The starting design is a 67-residue minibinder that lays two helices against major urinary protein 1.

Target sequence: MKMLLLLCLGLTLVCVHAEEASSTGRNFNVEKINGEWHTIILASDKREKIEDNGNFRLFLEQIHVLENSLVLKFHTVRDEECSELSMVADKTEKAGEYSVTYDGFNTFTIPKTDYDNFLMAHLINEKDGETFQLMGLYGREPDLSSDIKERFAQLCEKHGILRENIIDLSNANRCLQARE

Starting binder: DLSLAELERLFLQYVQQEIQLNAQKQASTSPAEKAEIRAQMRAIIRVMKELAPRIEVKLAERRAAQQ

Modelled complex:
């Protein structure tokens, strides 16, 4: 009786251990975000930045993890043609925060990732004395479950980004043949 | 032959070249010049695609050595 109860409890504890992390948390393993990613959803308190002609409508392809930086590879879409775009994000003095110069000065963190399926990023842009927020949901596959999308929408609301300013890009995130 | 640090330095040099070429492409009004720049960028991207797996192998080896 006692042995059976301890075994059931032990099995239950093992089954509940899903590993999720924040880049600012003590358990974050940056090497595990390396590789292929896809933009699934973008959100911003300046919606025009992520609309068709917005400079922040970026489709992530790869994260290359280096010792003190991340190389971020994106494509952009203009007139149904894809163009490659790369950025180098450097660690700041704040653990788990990165900075990158792109259409102003940007800092970002990764509030949540499970490494193997999704990554949620929060970015602050500063340009010409103005700021805006951008949040991104990225997936290892070109789409994600509705449960993960709802979690992302709730995270956006916590940052003051209204659901009307959340744009699902999962049907438009592939650059199949840019004739490369 | 190359160390992790050497591979990363080389990779970052190619990334910076890509960034500079893209800026030149965006500033150009000549379709022929844009096409030439795209060809140069494709060549750089091809080298980076060769370097990236080598960096990943070195990172995996370092991670395994920490076990």
């Amino acid at each position: 009786m006692k042995m059976l109860l301890l075994l059931c409890l032990g099995l239950t504890l093992v089954c509940v251990h899903a590993e999720e992390a924040s880049s600012t948390g003590r358990n974050f393993n940056v090497e595990k975000i390396n590789g292929e990613w896809h933009t699934i959803i973008l959100a911003s308190d300046k919606r025009e930045k992520i609309e068709d002609n917005g400079n922040f409508r970026l489709f992530l392809e790869q994260i290359h993890v280096l010792e003190n930086s991340l190389v971020l590879k994106f494509h952009t879409v203009r007139d149904e043609e894809c163009s490659e775009l790369s950025m180098v994000a450097d660690k700041t003095e704040k653990a788990g925060e990165y900075s990158v110069t792109y259409d102003g000065f940007n800092t970002f963190t990764i509030p949540k990732t499970d490494y193997d399926n999704f990554l949620m990023a929060h970015l602050i842009n500063e340009k010409d004395g103005e700021t805006f927020q951008l949040m991104g949901l990225y997936g290892r596959e070109p789409d994600l479950s509705s449960d993960i999308k709802e979690r992302f929408a709730q995270l956006c609301e916590k940052h003051g980004i209204l659901r009307e300013n959340i744009i699902d890009l999962s049907n438009a995130n592939r650059c199949l043949q840019a004739r490369e | 032959d190359l160390s992790l640090a050497e591979l990363e330095r080389l990779f970052l040099q190619y990334v910076q070249q890509e960034i500079q070429l893209n800026a030149q492409k965006q500033a150009s009004t000549s379709p022929a010049e844009k096409a030439e720049i795209r060809a140069q960028m494709r060549a750089i991207i091809r080298v980076m695609k060769e370097l990236a797996p080598r960096i990943e192998v070195k990172l995996a080896e370092r991670r395994a050595a920490q076990q």

On the binder's first helix, Phe11, Leu12 and Val15 cover a patch formed by target His64, Leu66, Val71 and Val88, mostly strand residues. Glu8 meets the loop at target Leu66 and Glu67, while Glu18 and Ile19 sit by target Ser86. From the second helix, Ile45, Ile55, Glu56 and Arg63 reach target Glu84, Leu66, Asn34 and Glu31, respectively.

Every structure and every effect on binding described here is a computational prediction, not an experimental measurement. Each round alters the parent sequence, meaning the best design so far, and residues belong to the binder unless marked as the target's.

Round 1 tests Glu8Ile/Arg63Glu. Glu8 rests on target Leu66 and hydrogen-bonds to the backbone of target Glu67, despite their like charges, while Arg63 forms a salt bridge with target Glu31. The pair is expected to hurt greatly, and the variant cannot be placed on the target with confidence. Isoleucine cannot make the side-chain hydrogen bond, and glutamate at 63 would face another acid, so either change could be responsible.

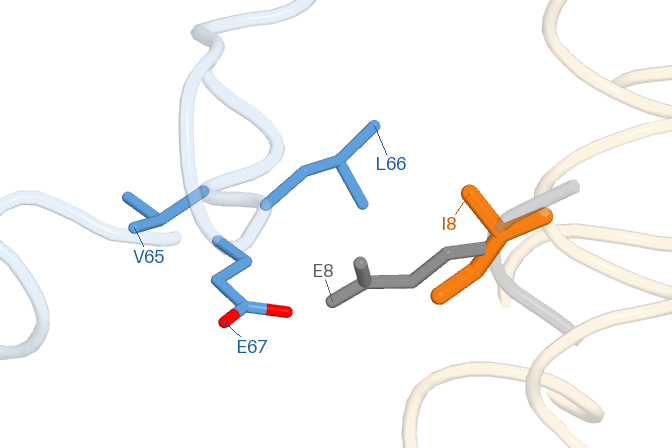
Glu8Ile beside target Val65, Leu66 and Glu67, with the old side chain gray, the new one orange and target residues blue. Here and below, any dashes link polar atoms that lie close in one sampled model; the text counts only contacts that most of the models share.

Round 2 brings in Glu18Leu/Ile45Lys. Glu18 makes a salt bridge to target Lys73 and a hydrogen bond to target Ser86, and Ile45 leans on target Glu84. The calculation strongly disfavors the variant. Leu18 holds no lasting contact. Lys45 pairs with target Glu84 and bonds to the backbone of target Glu180, but also approaches the positive target Lys73. Losing the polar contacts at 18 is a plausible cause, though this round cannot separate the substitutions.

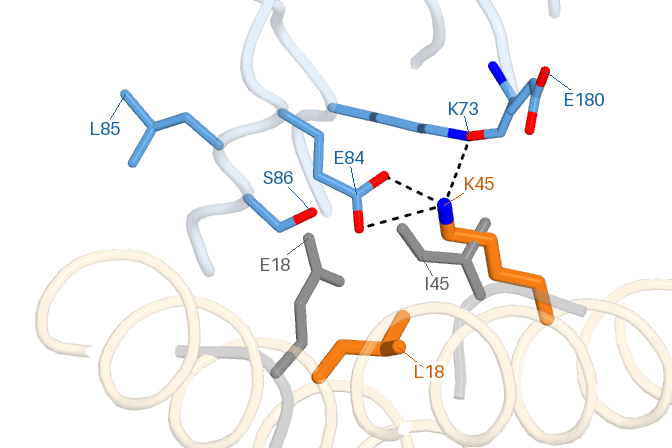
Glu18Leu and Ile45Lys with target Lys73, Glu84, Ser86 and Glu180.

In round 3, Leu12Val shortens a side chain that lies against target Leu66 and Val88. The variant is expected to be a weaker binder. Val12 only grazes the target leucine and loses the target valine, suggesting that this position needs leucine's reach as well as its hydrophobicity.

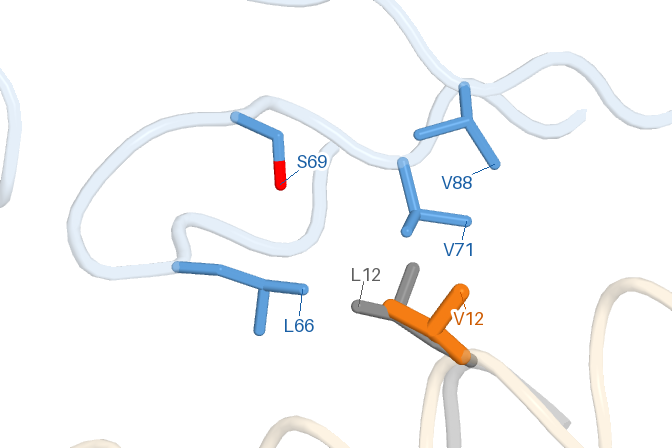
Leu12Val with target Leu66, Ser69, Val71 and Val88.

Round 4 makes Ile44Val on the second helix, where the isoleucine has no persistent contact with the target. The substitution is expected to help and enters the parent sequence. Valine makes no persistent contact either, so the interface offers no explanation for the gain.

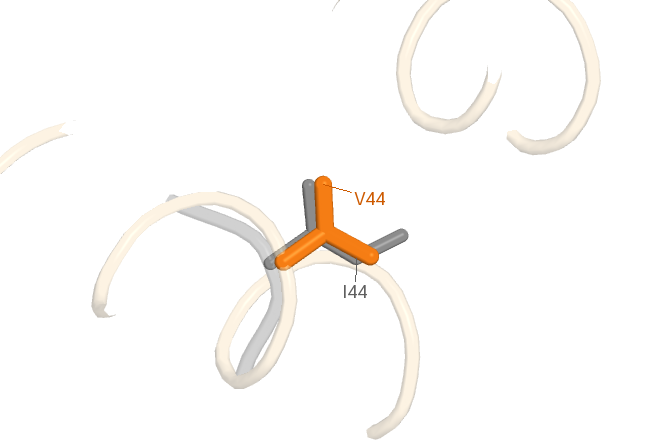
Ile44Val, with no target residue near enough to be drawn.

Round 5 tries Lys49Arg at another second-helix position without a regular target partner. Predicted binding is about the same, and lysine stays. Arginine preserves the positive charge and likewise finds no partner.

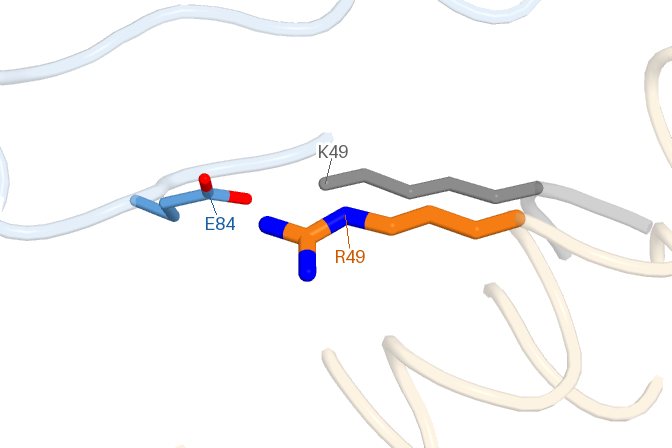
Lys49Arg with target Glu84.

Round 6 combines Glu18Phe/Arg42Gln. Glu18 engages target Lys73 and Ser86, whereas Arg42 has no stable hold on the target. The result is expected to be a much weaker binder, and no reliable bound arrangement emerges. A phenyl ring can supply neither the charge nor the hydrogen bond of a carboxylate, which casts suspicion on position 18 without clearing Arg42Gln.

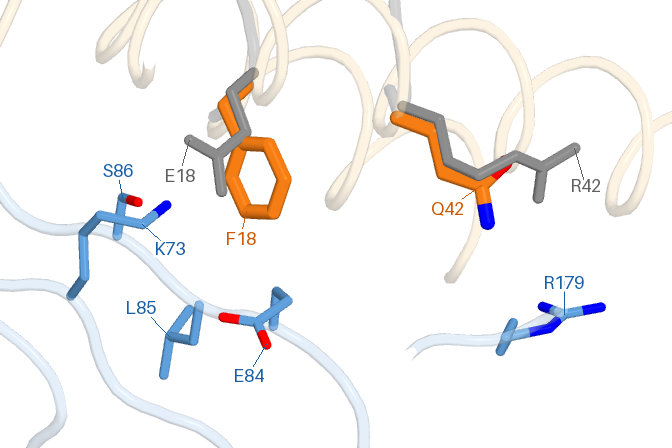
Glu18Phe and Arg42Gln laid onto the parent's pose, with target Lys73, Glu84, Ser86 and Arg179.

In round 7, Leu59Lys replaces a second-helix residue that only brushes target Glu31 and Val65. The calculation favors it, and it joins Val44 in the parent sequence. Lys59 lies along target Glu31, forms a salt bridge with it and hydrogen-bonds to the backbone of target Val65. Meanwhile Ile55 leaves target Leu66, and Arg63 loses its own bridge to target Glu31. The exchange probably pays because a long chain tipped with an amine suits a site offering both an acid and a backbone acceptor.

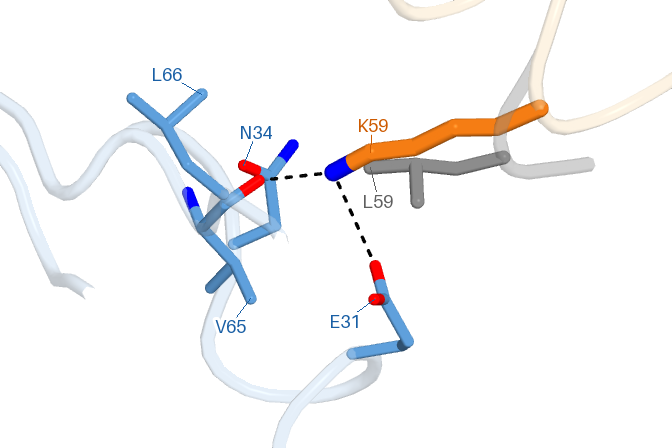
Leu59Lys with target Glu31, Asn34, Val65 and Leu66.

Round 8 examines Gln24Arg, at a first-helix position that makes no sustained contact. The calculation is essentially indifferent, so glutamine is kept. Arginine does not engage the target either, and its added charge apparently goes unused.

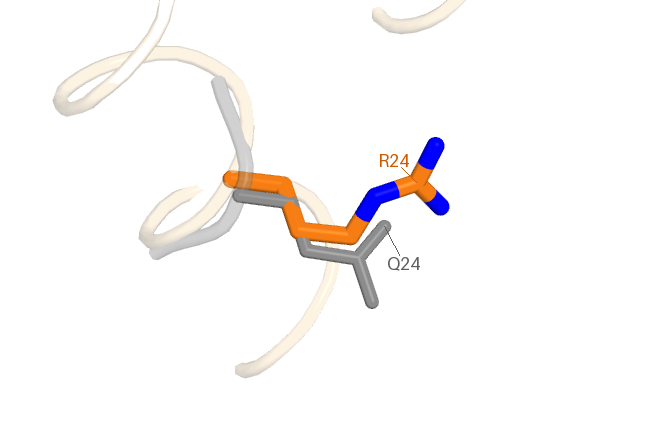
Gln24Arg, with no target residue within drawing range.

Round 9 makes Lys25Arg, where the lysine lightly touches target Ser83. Little change in binding is expected, and the parent sequence stands. Arginine keeps the same marginal contact, as might be anticipated for a conservative exchange at the rim of an interface.

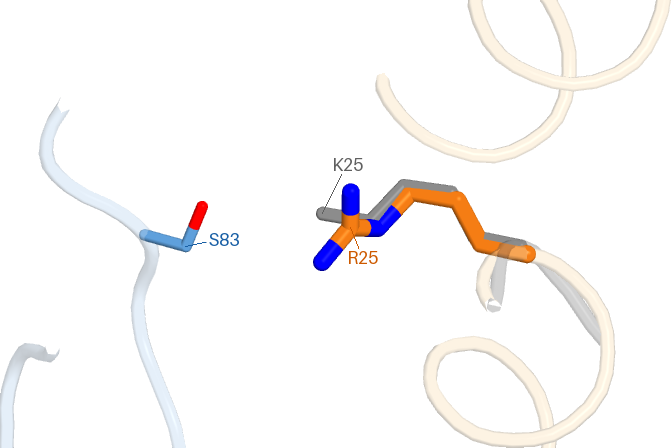
Lys25Arg with target Ser83.

Round 10 applies Ile45Lys alone. In the present parent, Ile45 just skims target Lys73 and Glu84. The substitution is expected to be roughly neutral and is not retained. Lys45 packs against target Glu84 and forms a salt bridge, perhaps gaining no more than it pays to shed water. This points to Glu18Leu as the main liability in round 2, although the parent has since changed.

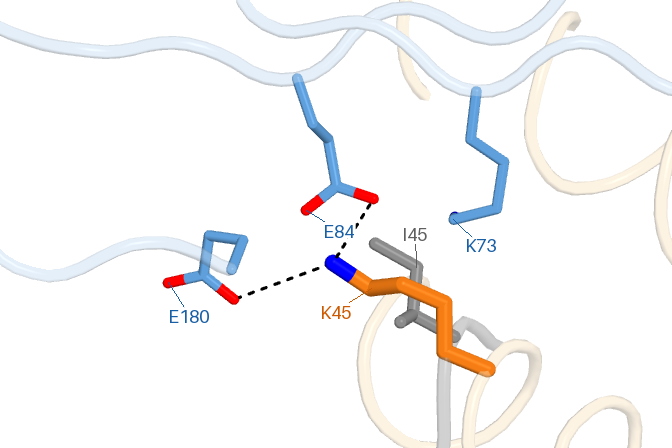
Ile45Lys with target Lys73, Glu84 and Glu180.

In round 11, Val15Tyr alters the first-helix residue seated on target Val71. It is expected to hurt severely. Tyr15 lies instead against target Ser86, Met87 and Val88, hydrogen-bonding to the backbone of the last. Elsewhere, Phe11 loses target Leu66 and Ile19 loses target Ser86. The ring seems too large for the site, making its own contacts at the expense of its neighbors' packing.

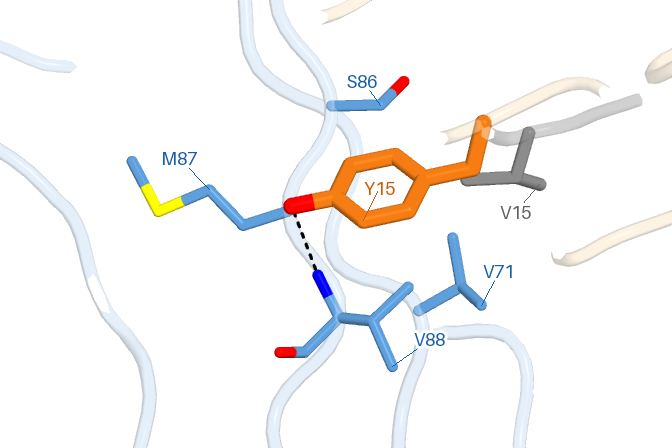
Val15Tyr with target Val71, Ser86, Met87 and Val88.

Round 12 tests Glu18Asp. In this parent, the steady contact of Glu18 is its hydrogen bond to target Ser86. Computed binding hardly moves, and glutamate remains. Asp18 preserves that bond, though it sits near the like charge of target Glu84. A shorter carboxylate thus appears able to do much the same job.

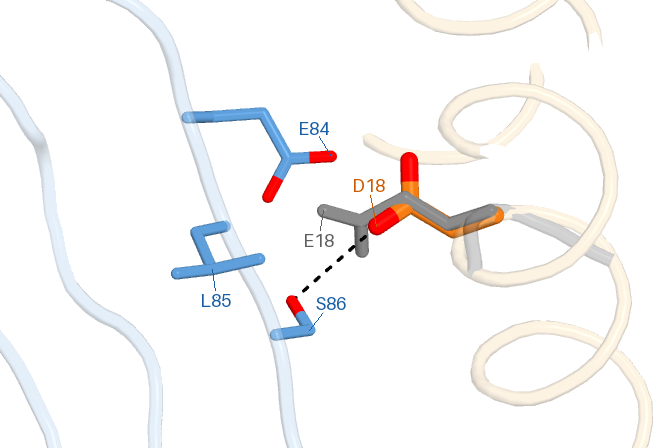
Glu18Asp with target Glu84, Leu85 and Ser86.

Round 13 pairs Phe11Tyr/Glu56Tyr. Phe11 now covers target His64, Leu66 and Val71, and Glu56 hydrogen-bonds to target Asn34. The variant is disfavored by the calculation. Tyr11 retains target His64 and Val71 but not target Leu66, Tyr56 has no settled contact, and Glu8 gains packing against target Glu67. The cost may come from a hydroxyl entering a largely nonpolar patch, from the change at 56, or from both.

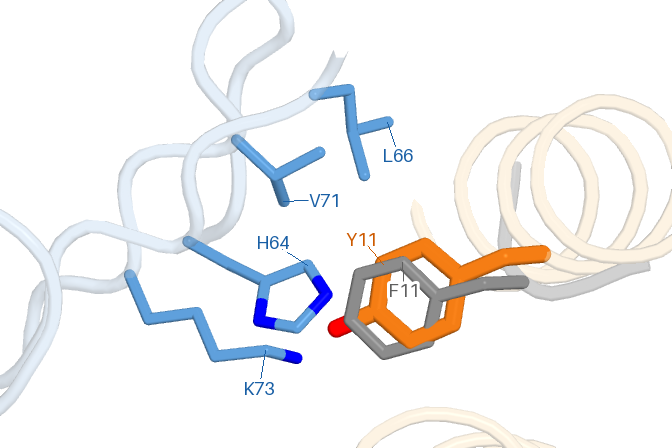
Phe11Tyr with target His64, Leu66, Val71 and Lys73.

Round 14 tries Ile45Arg, where the isoleucine makes faint contacts with target Lys73 and Glu84. It is expected neither to help nor to hurt appreciably, and is set aside. Arg45 rests on target Glu84 and bonds to its backbone, but comes close to target Lys73. With both an acid and a base nearby, attraction and repulsion may roughly cancel.

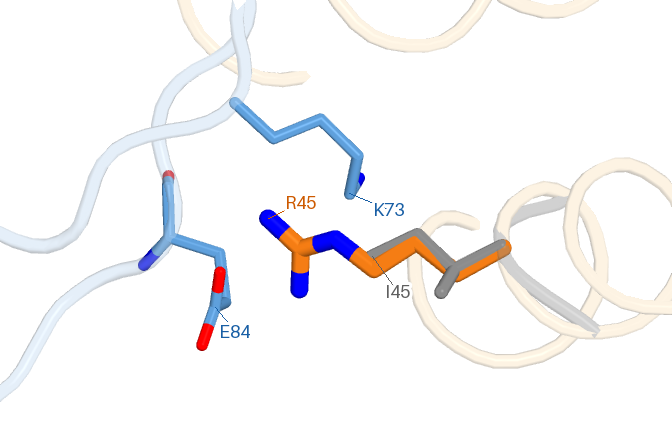
Ile45Arg with target Lys73 and Glu84.

Round 15 introduces Val15Phe/Met48Ser. Val15 sits on target Val71, while Met48 makes glancing contact with target Ser86. A far weaker binder is expected. Phe15 touches both of those target residues, and Ser48 has no lasting contact. Together with the tyrosine result, this suggests that position 15 accommodates aromatic bulk poorly, though Met48Ser may share the blame.

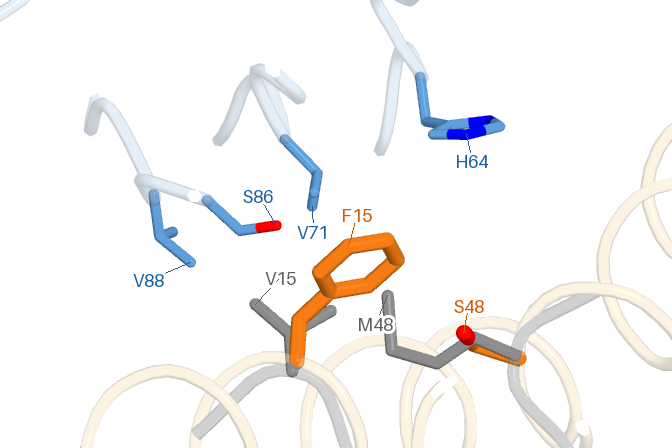
Val15Phe and Met48Ser with target His64, Val71, Ser86 and Val88.

Round 16 makes Glu8Arg/Phe11Ser. Both original residues lie against target Leu66; Glu8 also bonds to the backbone of target Glu67, and Phe11 extends over target His64 and Val71. The calculation heavily disfavors the pair and yields no trustworthy placement. Serine would leave much of the patch uncovered, and arginine changes both charge and hydrogen bonding at the loop, but their separate effects are unknown.

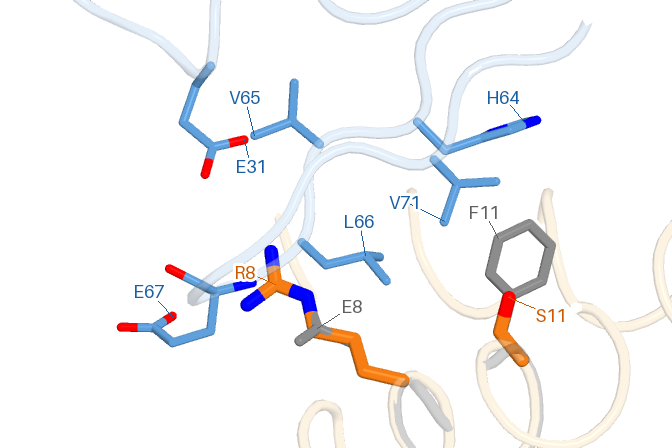
Glu8Arg and Phe11Ser laid onto the parent's pose, with target His64, Leu66, Glu67 and Val71.

In round 17, Glu18Thr replaces the side chain that hydrogen-bonds to target Ser86. It is expected to hurt badly. Thr18 scarcely reaches that serine, and Lys49 now lies near the like charge of target Lys73. Since aspartate is tolerated, the position seems to need a carboxylate able to reach the serine, for which a short, neutral polar group is no substitute.

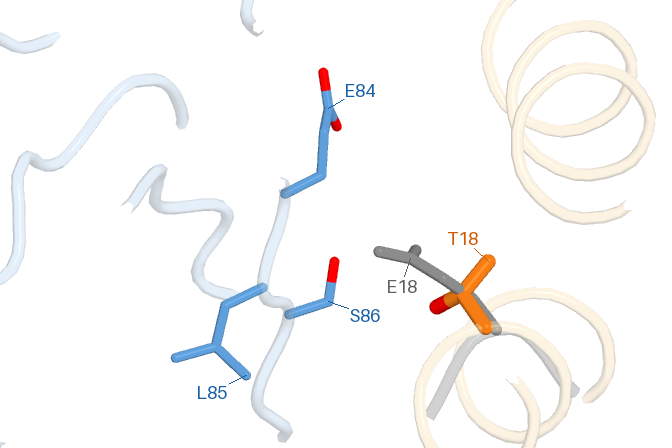
Glu18Thr with target Glu84, Leu85 and Ser86.

Round 18 tests Met48Glu/Glu56Gln. Met48 grazes target Ser86, and Glu56 hydrogen-bonds to target Asn34. The variant is expected to be a stronger binder, and both substitutions are kept. Glu48 forms a salt bridge with target Lys73, while Gln56 only brushes target Asn34. The new charge pair is a plausible source of the gain, but neither substitution is tested alone. The hydrogen bond at 56 appears dispensable, at least in this combination.

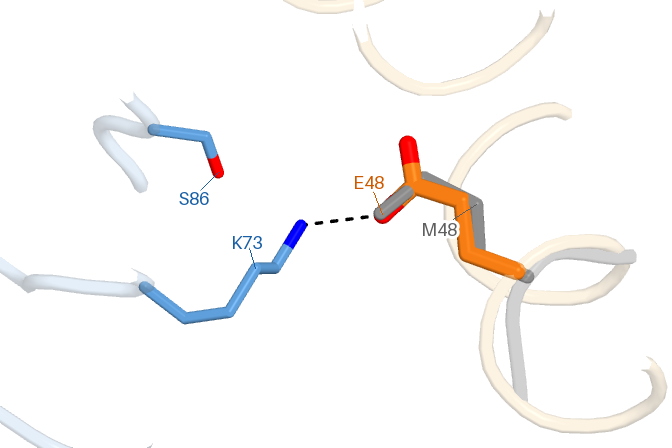
Met48Glu with target Lys73 and Ser86.

The best design of the series carries Ile44Val/Met48Glu/Glu56Gln/Leu59Lys. It is expected to be a much stronger binder than the starting design, and its interface is modelled with confidence.

Final binder: DLSLAELERLFLQYVQQEIQLNAQKQASTSPAEKAEIRAQMRAVIRVEKELAPRIQVKKAERRAAQQ

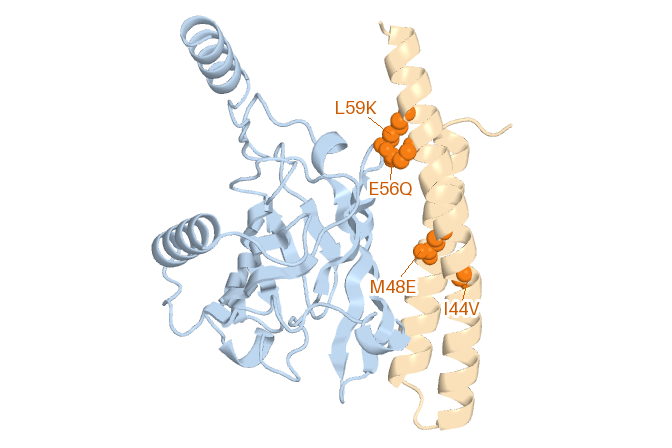
The whole final complex, with the target pale blue, the binder pale orange and side chains that differ from the start as orange spheres.

The predictions favor a closely fitted nonpolar core on the binder's first helix: phenylalanine at 11 over target His64, Leu66 and Val71, leucine at 12 reaching target Leu66 and Val88, and a small valine at 15 on target Val71. Ile19 extends this surface to target Ser86 and Met87. Flanking the core, Glu8 holds the backbone of target Glu67, and position 18 prefers a carboxylate that bonds to target Ser86 and can also pair with target Lys73.

On the second helix, they favor complementary charges, with lysine at 59 for target Glu31 and the backbone of target Val65. The best design also pairs Glu48 with target Lys73 and Arg62 with target Glu67, although neither contribution is isolated. Arginine at 24, 25, 45 or 49 brings no computed advantage, nor does lysine at 45 despite its salt bridge.

The calculations argue against shortening Leu12, placing an aromatic ring at 15 and removing the acid at 18. Less certainly, since the evidence comes from paired substitutions, they also argue against replacing Glu8 or Phe11 and reversing the charge at 63. Overall, they favor preserving the core's fit while matching loosely engaged positions around it to the target's charges.